A tyrosine near the start of a helix is the landmark of this site, with hydrophobic side chains beside it and several arginines farther along the surface. It belongs to the target, a ribbon-helix-helix domain-containing protein from Puniceispirillum.

Target sequence: MIQKRQKRNVRLAHLRTTIVLEPYIWECISDIMQRESIDLDWFCQEIDKRRQFSSLASSMRIVTLFYFRLLAHSYENSMKKQKAGTPILSAPTTARNPVDHLKSDNLRSAFNRFARNEKRV

The starting design is a 93-residue minibinder: MSEKEKEKADKELDEVIKEIIKEGEITPEKEKKLISAAKKYGKAQGLPPLSDNLIAKGMAFLMALVGSAKDKEEREELAEDPNLIKALKFPES

Here is the predicted structure of the unmutated complex.
Amino acid sequence: MIQKRQKRNVRLAHLRTTIVLEPYIWECISDIMQRESIDLDWFCQEIDKRRQFSSLASSMRIVTLFYFRLLAHSYENSMKKQKAGTPILSAPTTARNPVDHLKSDNLRSAFNRFARNEKRV
Amino acid sequence: MSEKEKEKADKELDEVIKEIIKEGEITPEKEKKLISAAKKYGKAQGLPPLSDNLIAKGMAFLMALVGSAKDKEEREELAEDPNLIKALKFPES
């Protein structure tokens, strides 16, 4: 099936710009924004602050990659703990609000991994 | 493992990833090459042996992105992005 790149306008700290990305990446970004309760301008500004060598479009693909890899890993670990034993209600390492913790940790970790990946060779 | 072996494993994995991106699909032959190159890369980096399942999961994002690119020009732009290629090699940790 043929898909077209899509354009969206965003506001960075010092200018407005247009980002052109694949539909799959825009779907991933929308999912991130919903999970993390953030908007596109904020998401792009945080990436732009950390960006050094990659274009903004490339940077958004990379952050998206890291975010969903981290999210998938977190779900696998949560499912292993549930299979391994009874849910721990009294003293869990991640039980109080695992969704909030996983979302916050995953986004912060994705930005950190992106910044390390941007390292000059 | 020598530094030359680390560089060879890294370059081999880079080339397999780039070929898959440019072709826009993964054949069984390319999948075998990718798994072999990824295991050599992980061994050279001192990582535990990577399972085939973990490698296949890492490929899911790549194939979805490549399938979203509609022509050869877009695929070549992705293949020539060194930071994207580097990110695709980053093992889960």

All structures and binding effects described here are computed predictions, not measurements.

At the outset, the binder's third helix lays Phe61, Ala64 and Leu65 across the target surface around that tyrosine, Tyr24, and its neighbor Ile25. The fourth helix offers Glu74 and Glu77 to target Arg5. The fifth sets Ala87 against target Ile62 and Phe66, and the binder's tail runs past target Arg69 and Arg113. Each variant is built on, and compared with, the best design so far, which I call the baseline.

The predicted affinity of the Lys57His, Phe90Lys variant comes out ahead of the starting design's. In the third helix, binder position 57 trades a salt bridge with target Glu76 for contact with Arg69. In the tail, position 90 gives up its packing against target Phe66 and Arg113 but keeps its backbone hydrogen bond to Arg69. These local changes do not obviously explain a gain, and neither substitution can be credited alone. Both are carried forward.

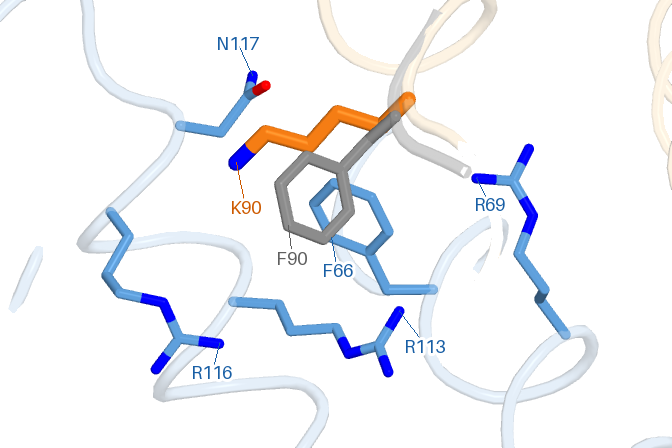
Binder Phe90Lys, with the old side chain in gray, the new one in orange, and target Phe66, Arg69, Arg113, Arg116 and Asn117 in blue. Only one of the repeated predictions is pictured each time, with dashes for its possible hydrogen bonds; some don't hold up in repeat predictions, and the text doesn't count them.

Assessed with Ala87Ser, the binder is predicted to underperform the baseline by a wide margin. Serine still touches target Ile62 and Phe66, and the backbones of binder residues 87 and 88 even gain hydrogen bonds to Arg69. The likely trouble is the hydroxyl, which must shed water to sit against a nonpolar surface that offers little in return. Alanine stays.

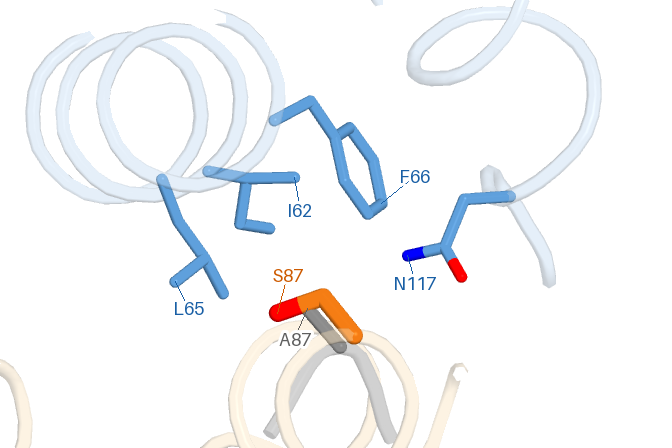
Binder Ala87Ser with target Ile62, Leu65, Phe66 and Asn117.

Introducing Leu65Phe is expected to lower binding sharply. The binder's leucine lies against target Glu22 and Ile25; phenylalanine keeps Ile25 and reaches Arg61, but loses Glu22. A turn along the helix, binder Ser68 comes away from target Tyr24. I suspect the broad, rigid ring cannot fit without shifting its neighbors, and the substitution is dropped.

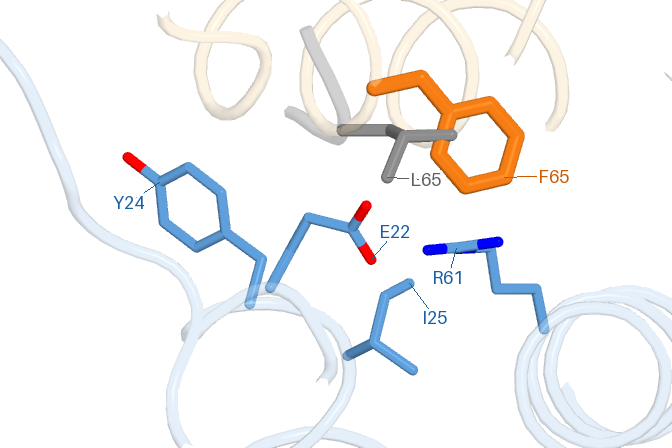
Binder Leu65Phe with target Glu22, Tyr24, Ile25 and Arg61.

The computed affinity of the Pro91Phe variant exceeds the baseline's. The proline, in the binder's tail, has no persistent contact with the target, and phenylalanine only grazes Arg69. Binder Ser93 now settles against target His73, while binder His57 leaves Arg69. Removing proline's backbone constraint may help the tail lie along the target, though the ring could contribute too. Phe91 joins the baseline.

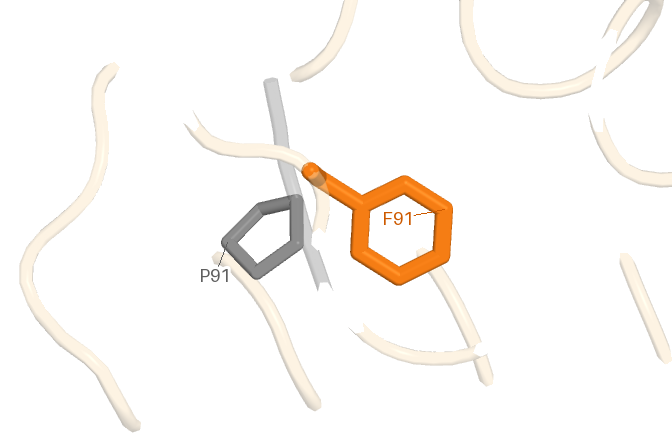
Close-up of binder Pro91Phe, with no target residue near enough to be drawn.

With Ala64Tyr, the modelled binder underperforms the baseline. Both side chains rest against target Tyr24, so the added ring finds no new partner, although binder Ser51 picks up a hydrogen bond to target Glu76. The third helix may already lie too close to Tyr24 to benefit from more bulk. Alanine is retained.

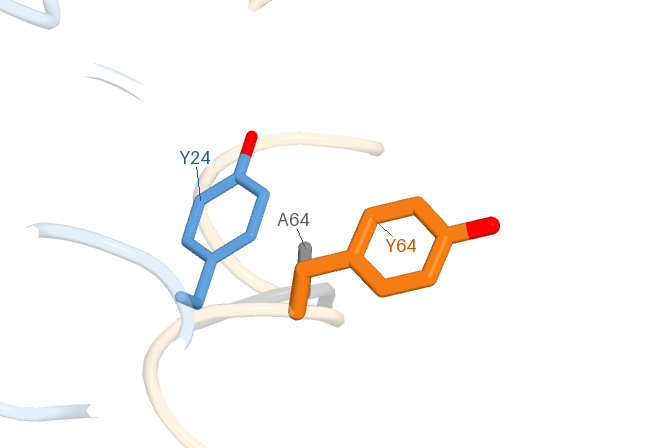
Binder Ala64Tyr beside target Tyr24.

Introducing Leu78His together with Ser93Ala is predicted to weaken binding greatly. In the fourth helix, leucine's contact with target Arg61 gives way to histidine hydrogen bonds with Arg5 and Glu22. At the binder's C-terminus, alanine loses serine's contacts with target His73 and Arg113, and its backbone bonds to Arg69 instead. The new polar contacts apparently fail to repay what is lost, but the blame cannot be divided between the substitutions. Neither is kept.

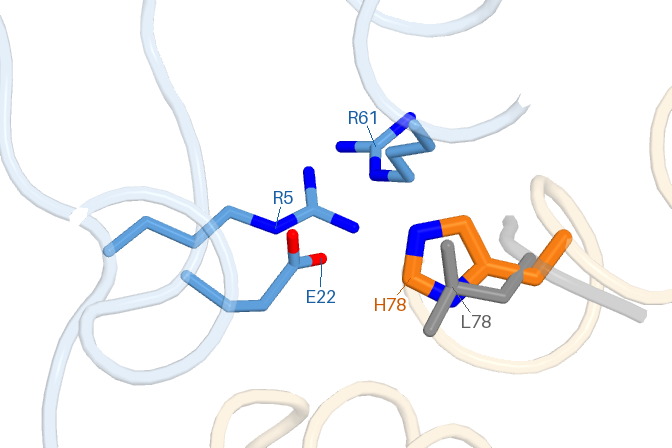
Binder Leu78His with target Arg5, Glu22 and Arg61.

For Leu78Arg, predicted affinity falls far behind the baseline's. Where leucine lies against target Arg61, I have no new contacts to compare, because the variant cannot be placed reliably. A positive charge near target Arg5 and Arg61 is plausibly repelled. Together with the histidine variant, this suggests a preference for a nonpolar side chain, and leucine remains.

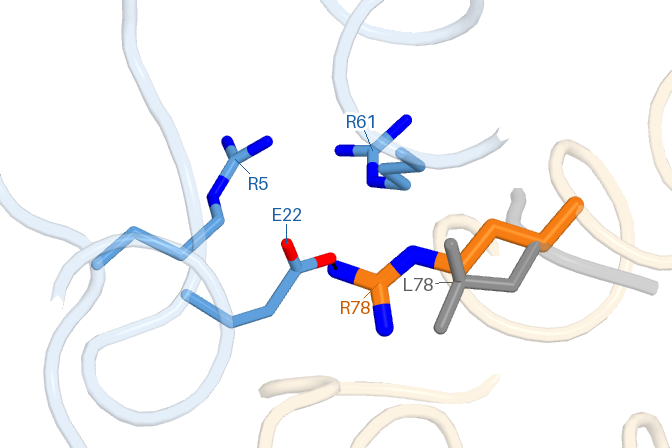
Binder Leu78Arg with target Arg5, Glu22 and Arg61.

Assessed with Glu74Leu, the binder is predicted to perform about like the baseline. In this baseline the glutamate lies against target Arg5 without forming a salt bridge. Leucine preserves that contact and adds Glu22, while binder Asp71 pairs with Arg5. The charge at position 74 therefore seems dispensable, but with no clear gain the baseline is unchanged.

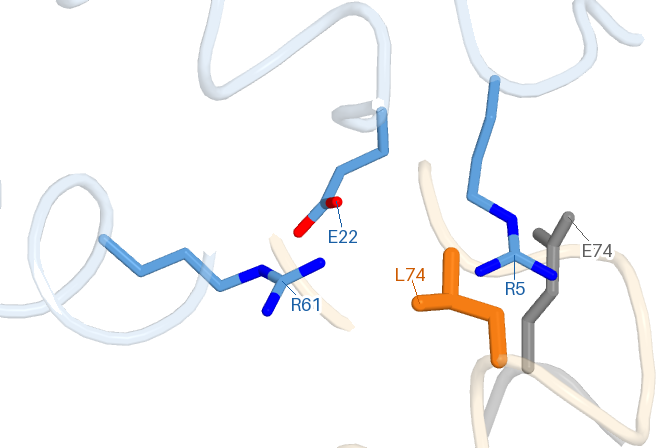
Binder Glu74Leu with target Arg5, Glu22 and Arg61.

Introducing Ala87Met is expected to reduce binding severely. Alanine fits against target Ile62 and Phe66, with its backbone bonded to Arg69, whereas the methionine variant has no dependable binding geometry. Methionine is nonpolar, so size is the likelier problem. Taken with serine, it points to a spot that is both tight and hydrophobic, and alanine stays.

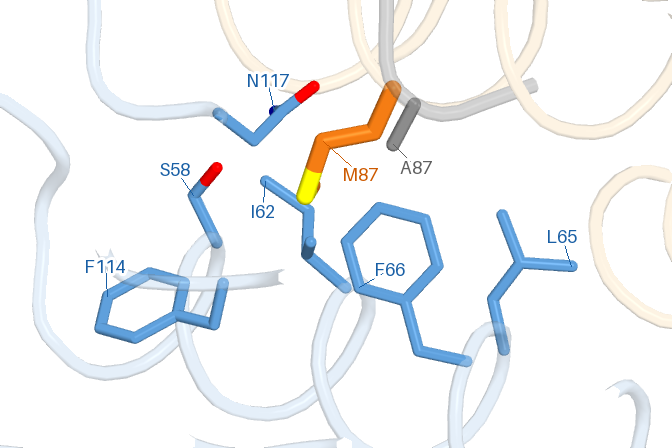
Binder Ala87Met laid onto the earlier design's pose, with target Ser58, Ile62, Leu65, Phe66, Phe114 and Asn117.

The modelled affinity of the Glu74Pro variant comes out well below the baseline's. Glutamate contacts target Arg5, but with proline the arrangement of the complex is uncertain. Since leucine is tolerated, loss of charge is an unlikely cause. Proline lacks an amide hydrogen and restricts the backbone, so it may distort the binder's fourth helix. It is not adopted.

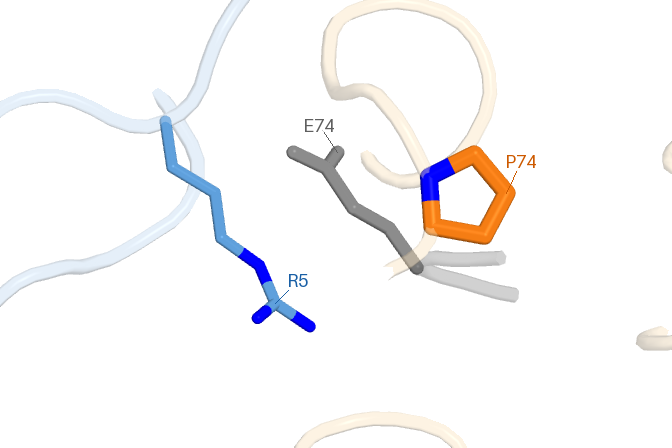
Binder Glu74Pro laid onto the earlier design's pose, with target Arg5.

With Glu77Leu, the binder is computed to underperform the baseline badly. The glutamate forms a salt bridge with target Arg5, and leucine finds no lasting partner. Binder Phe61 and Leu65 also lose touch with target Ile25 and Glu22, respectively. Unlike position 74, this position seems to need its charge, perhaps to hold the fourth helix against the target's N-terminal segment. Glutamate is kept.

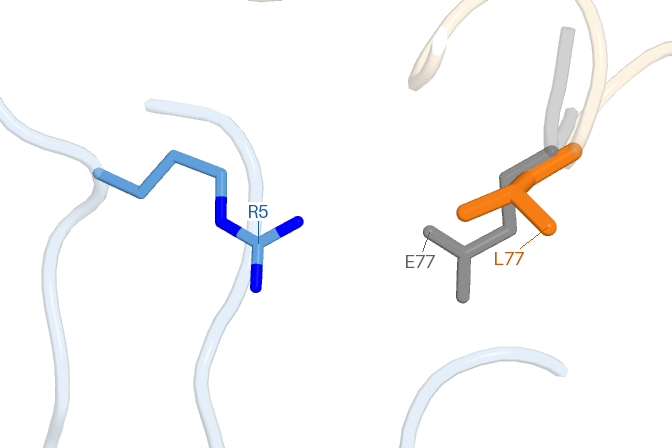
Binder Glu77Leu beside target Arg5.

Introducing Ala69Lys and Phe91Val is predicted to lower binding substantially. Alanine, in the loop after the third helix, only brushes target Glu22; with lysine, the main chain bonds to that of target Gln3. Valine loses the ring's slight contact with target Arg69. Meanwhile, binder Phe61 loses its contact with target Tyr24, and binder Ser68 its hydrogen bond there. That loosening could explain the drop, but I cannot assign it to either substitution, and both are discarded.

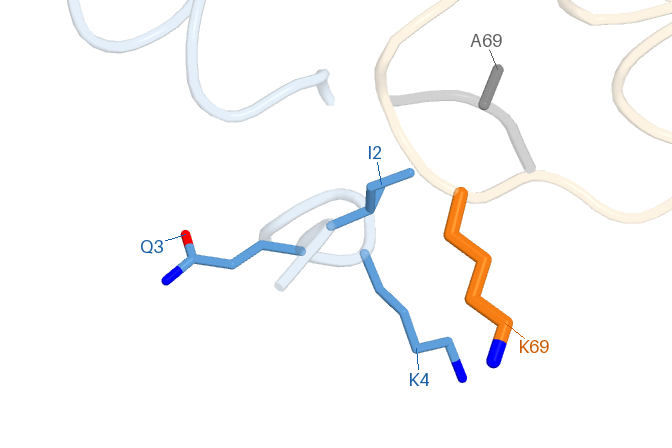
Binder Ala69Lys, with the old binder laid onto the new pose, near target Ile2, Gln3 and Lys4.

The predicted affinity of the Ser93Asp variant is roughly level with the baseline's. The terminal serine touches target His73 and bonds through its backbone to Arg113, while aspartate only skims both. A favorable charge near the arginine may offset the looser fit, or a mobile chain end may simply matter little. Serine remains.

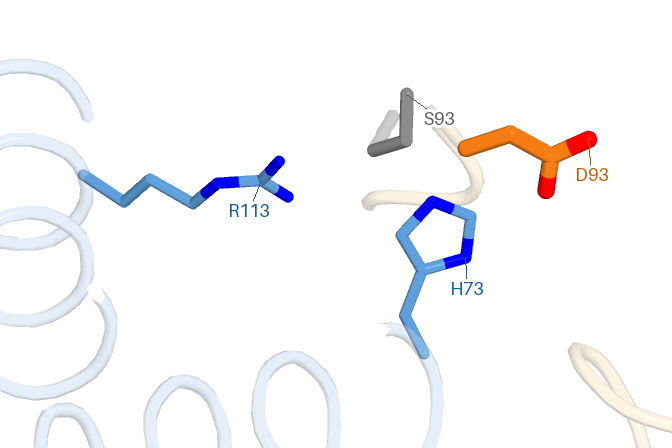
Binder Ser93Asp with target His73 and Arg113.

Assessed with Ala64Leu, the binder is expected to fall short of the baseline. Leucine, like alanine, contacts target Tyr24 and nothing more. With both an aromatic and an aliphatic replacement predicted to lose ground, limited room is the simplest reading. Position 64 stays alanine.

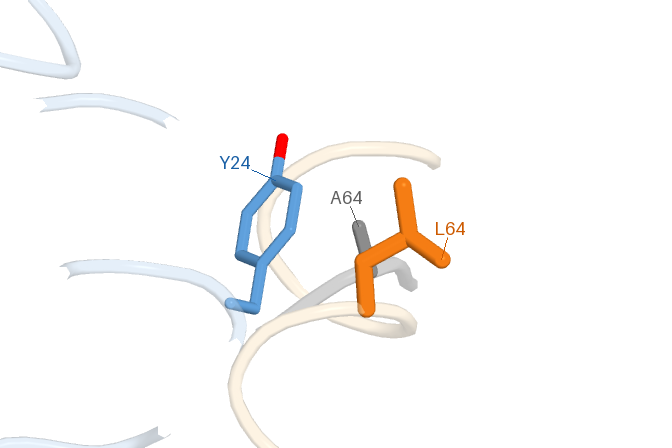
Binder Ala64Leu beside target Tyr24.

Introducing Asn83Gly with Leu84Val is predicted to cut binding steeply. In the baseline, binder Asn83 hydrogen-bonds with target Ser54, Asn117 and Lys119 and touches Glu118, while Leu84 makes only glancing contact with target Arg61 and Ile62. The variant yields no trustworthy complex. Glycine removes the asparagine side chain, and both new residues are poorer helix formers, so lost bonds or a less stable fifth helix could be responsible. The pair is set aside with their effects unresolved.

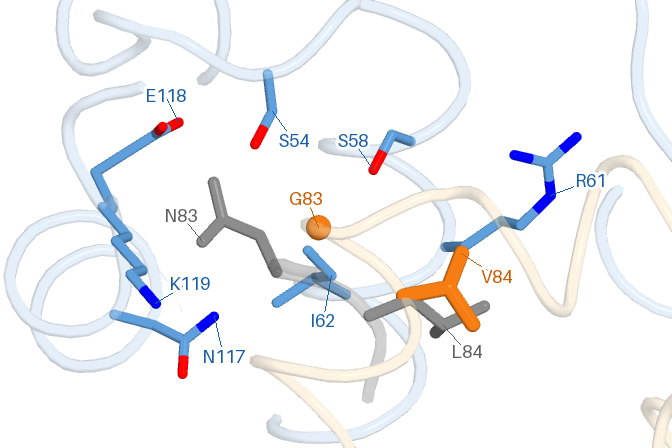
Binder Asn83Gly and Leu84Val laid onto the earlier design's pose, with target Ser54, Ser58, Arg61, Ile62, Asn117, Glu118 and Lys119.

The computed affinity of the Leu65Met variant comes out ahead of the baseline's. Methionine keeps leucine's contacts with target Glu22 and Ile25 and extends to Arg61, while binder Phe61 gains target Cys28 and Thr64. Binder Ser68 switches its hydrogen bond from the backbone of target Tyr24 to that of Gln3, and binder Leu78 leaves Arg61. Phenylalanine also reaches Arg61, but at the expense of Glu22, so methionine's advantage is probably a slim, flexible chain that can touch both. It is carried forward.

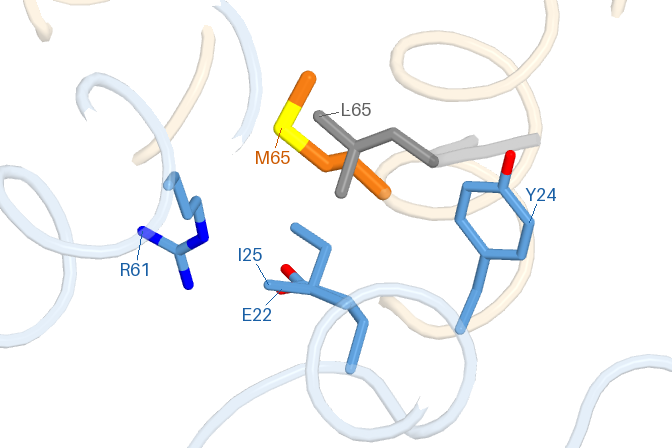
Binder Leu65Met with target Glu22, Tyr24, Ile25 and Arg61.

The best design overall thus carries Lys57His, Leu65Met, Phe90Lys and Pro91Phe. It is predicted to bind far better than the starting design, and its interface is modelled with confidence.

Final sequence: MSEKEKEKADKELDEVIKEIIKEGEITPEKEKKLISAAKKYGKAQGLPPLSDNLIAHGMAFLMAMVGSAKDKEEREELAEDPNLIKALKKFES

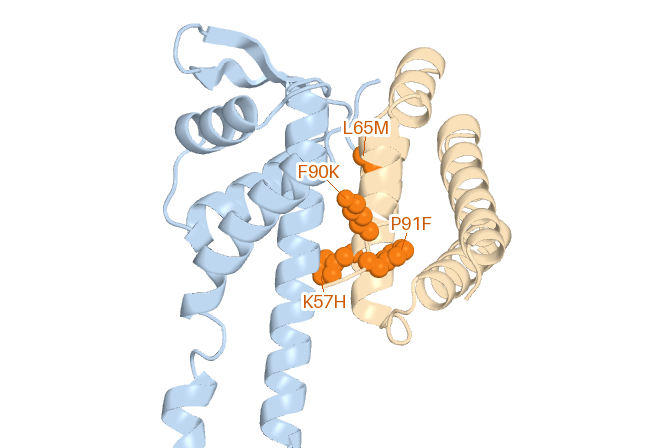
The whole final complex, with the target in pale blue, the binder in pale orange, and side chains that differ from the start as orange spheres.

For this target, the predictions favor a closely fitted hydrophobic helix over Tyr24 and Ile25. Binder Phe61 supplies the broad contact, though it is never varied here. Position 64 does best as alanine, and position 65 as flexible methionine, ahead of leucine and well ahead of phenylalanine. Against target Ile62 and Phe66, binder position 87 calls for a small, nonpolar side chain, with both a hydroxyl and extra length strongly disfavored.

Around these patches, the models favor glutamate at binder position 77 to pair with target Arg5, and leucine at 78. Position 74 accepts glutamate or leucine. Binder Asn83 and Leu84 are best left in place, with the asparagine bonding to the target around Ser54 and Lys119. The tail holds target Arg69, His73 and Arg113 largely through backbone hydrogen bonds; it does better with phenylalanine than proline at 91 and tolerates serine or aspartate at 93. His57 and Lys90 are supported only as a pair. The changes to avoid, on these predictions, are added bulk where the helices already sit close, arginine at 78 beside the target's own arginines, proline at 74, and loss of the charge at 77.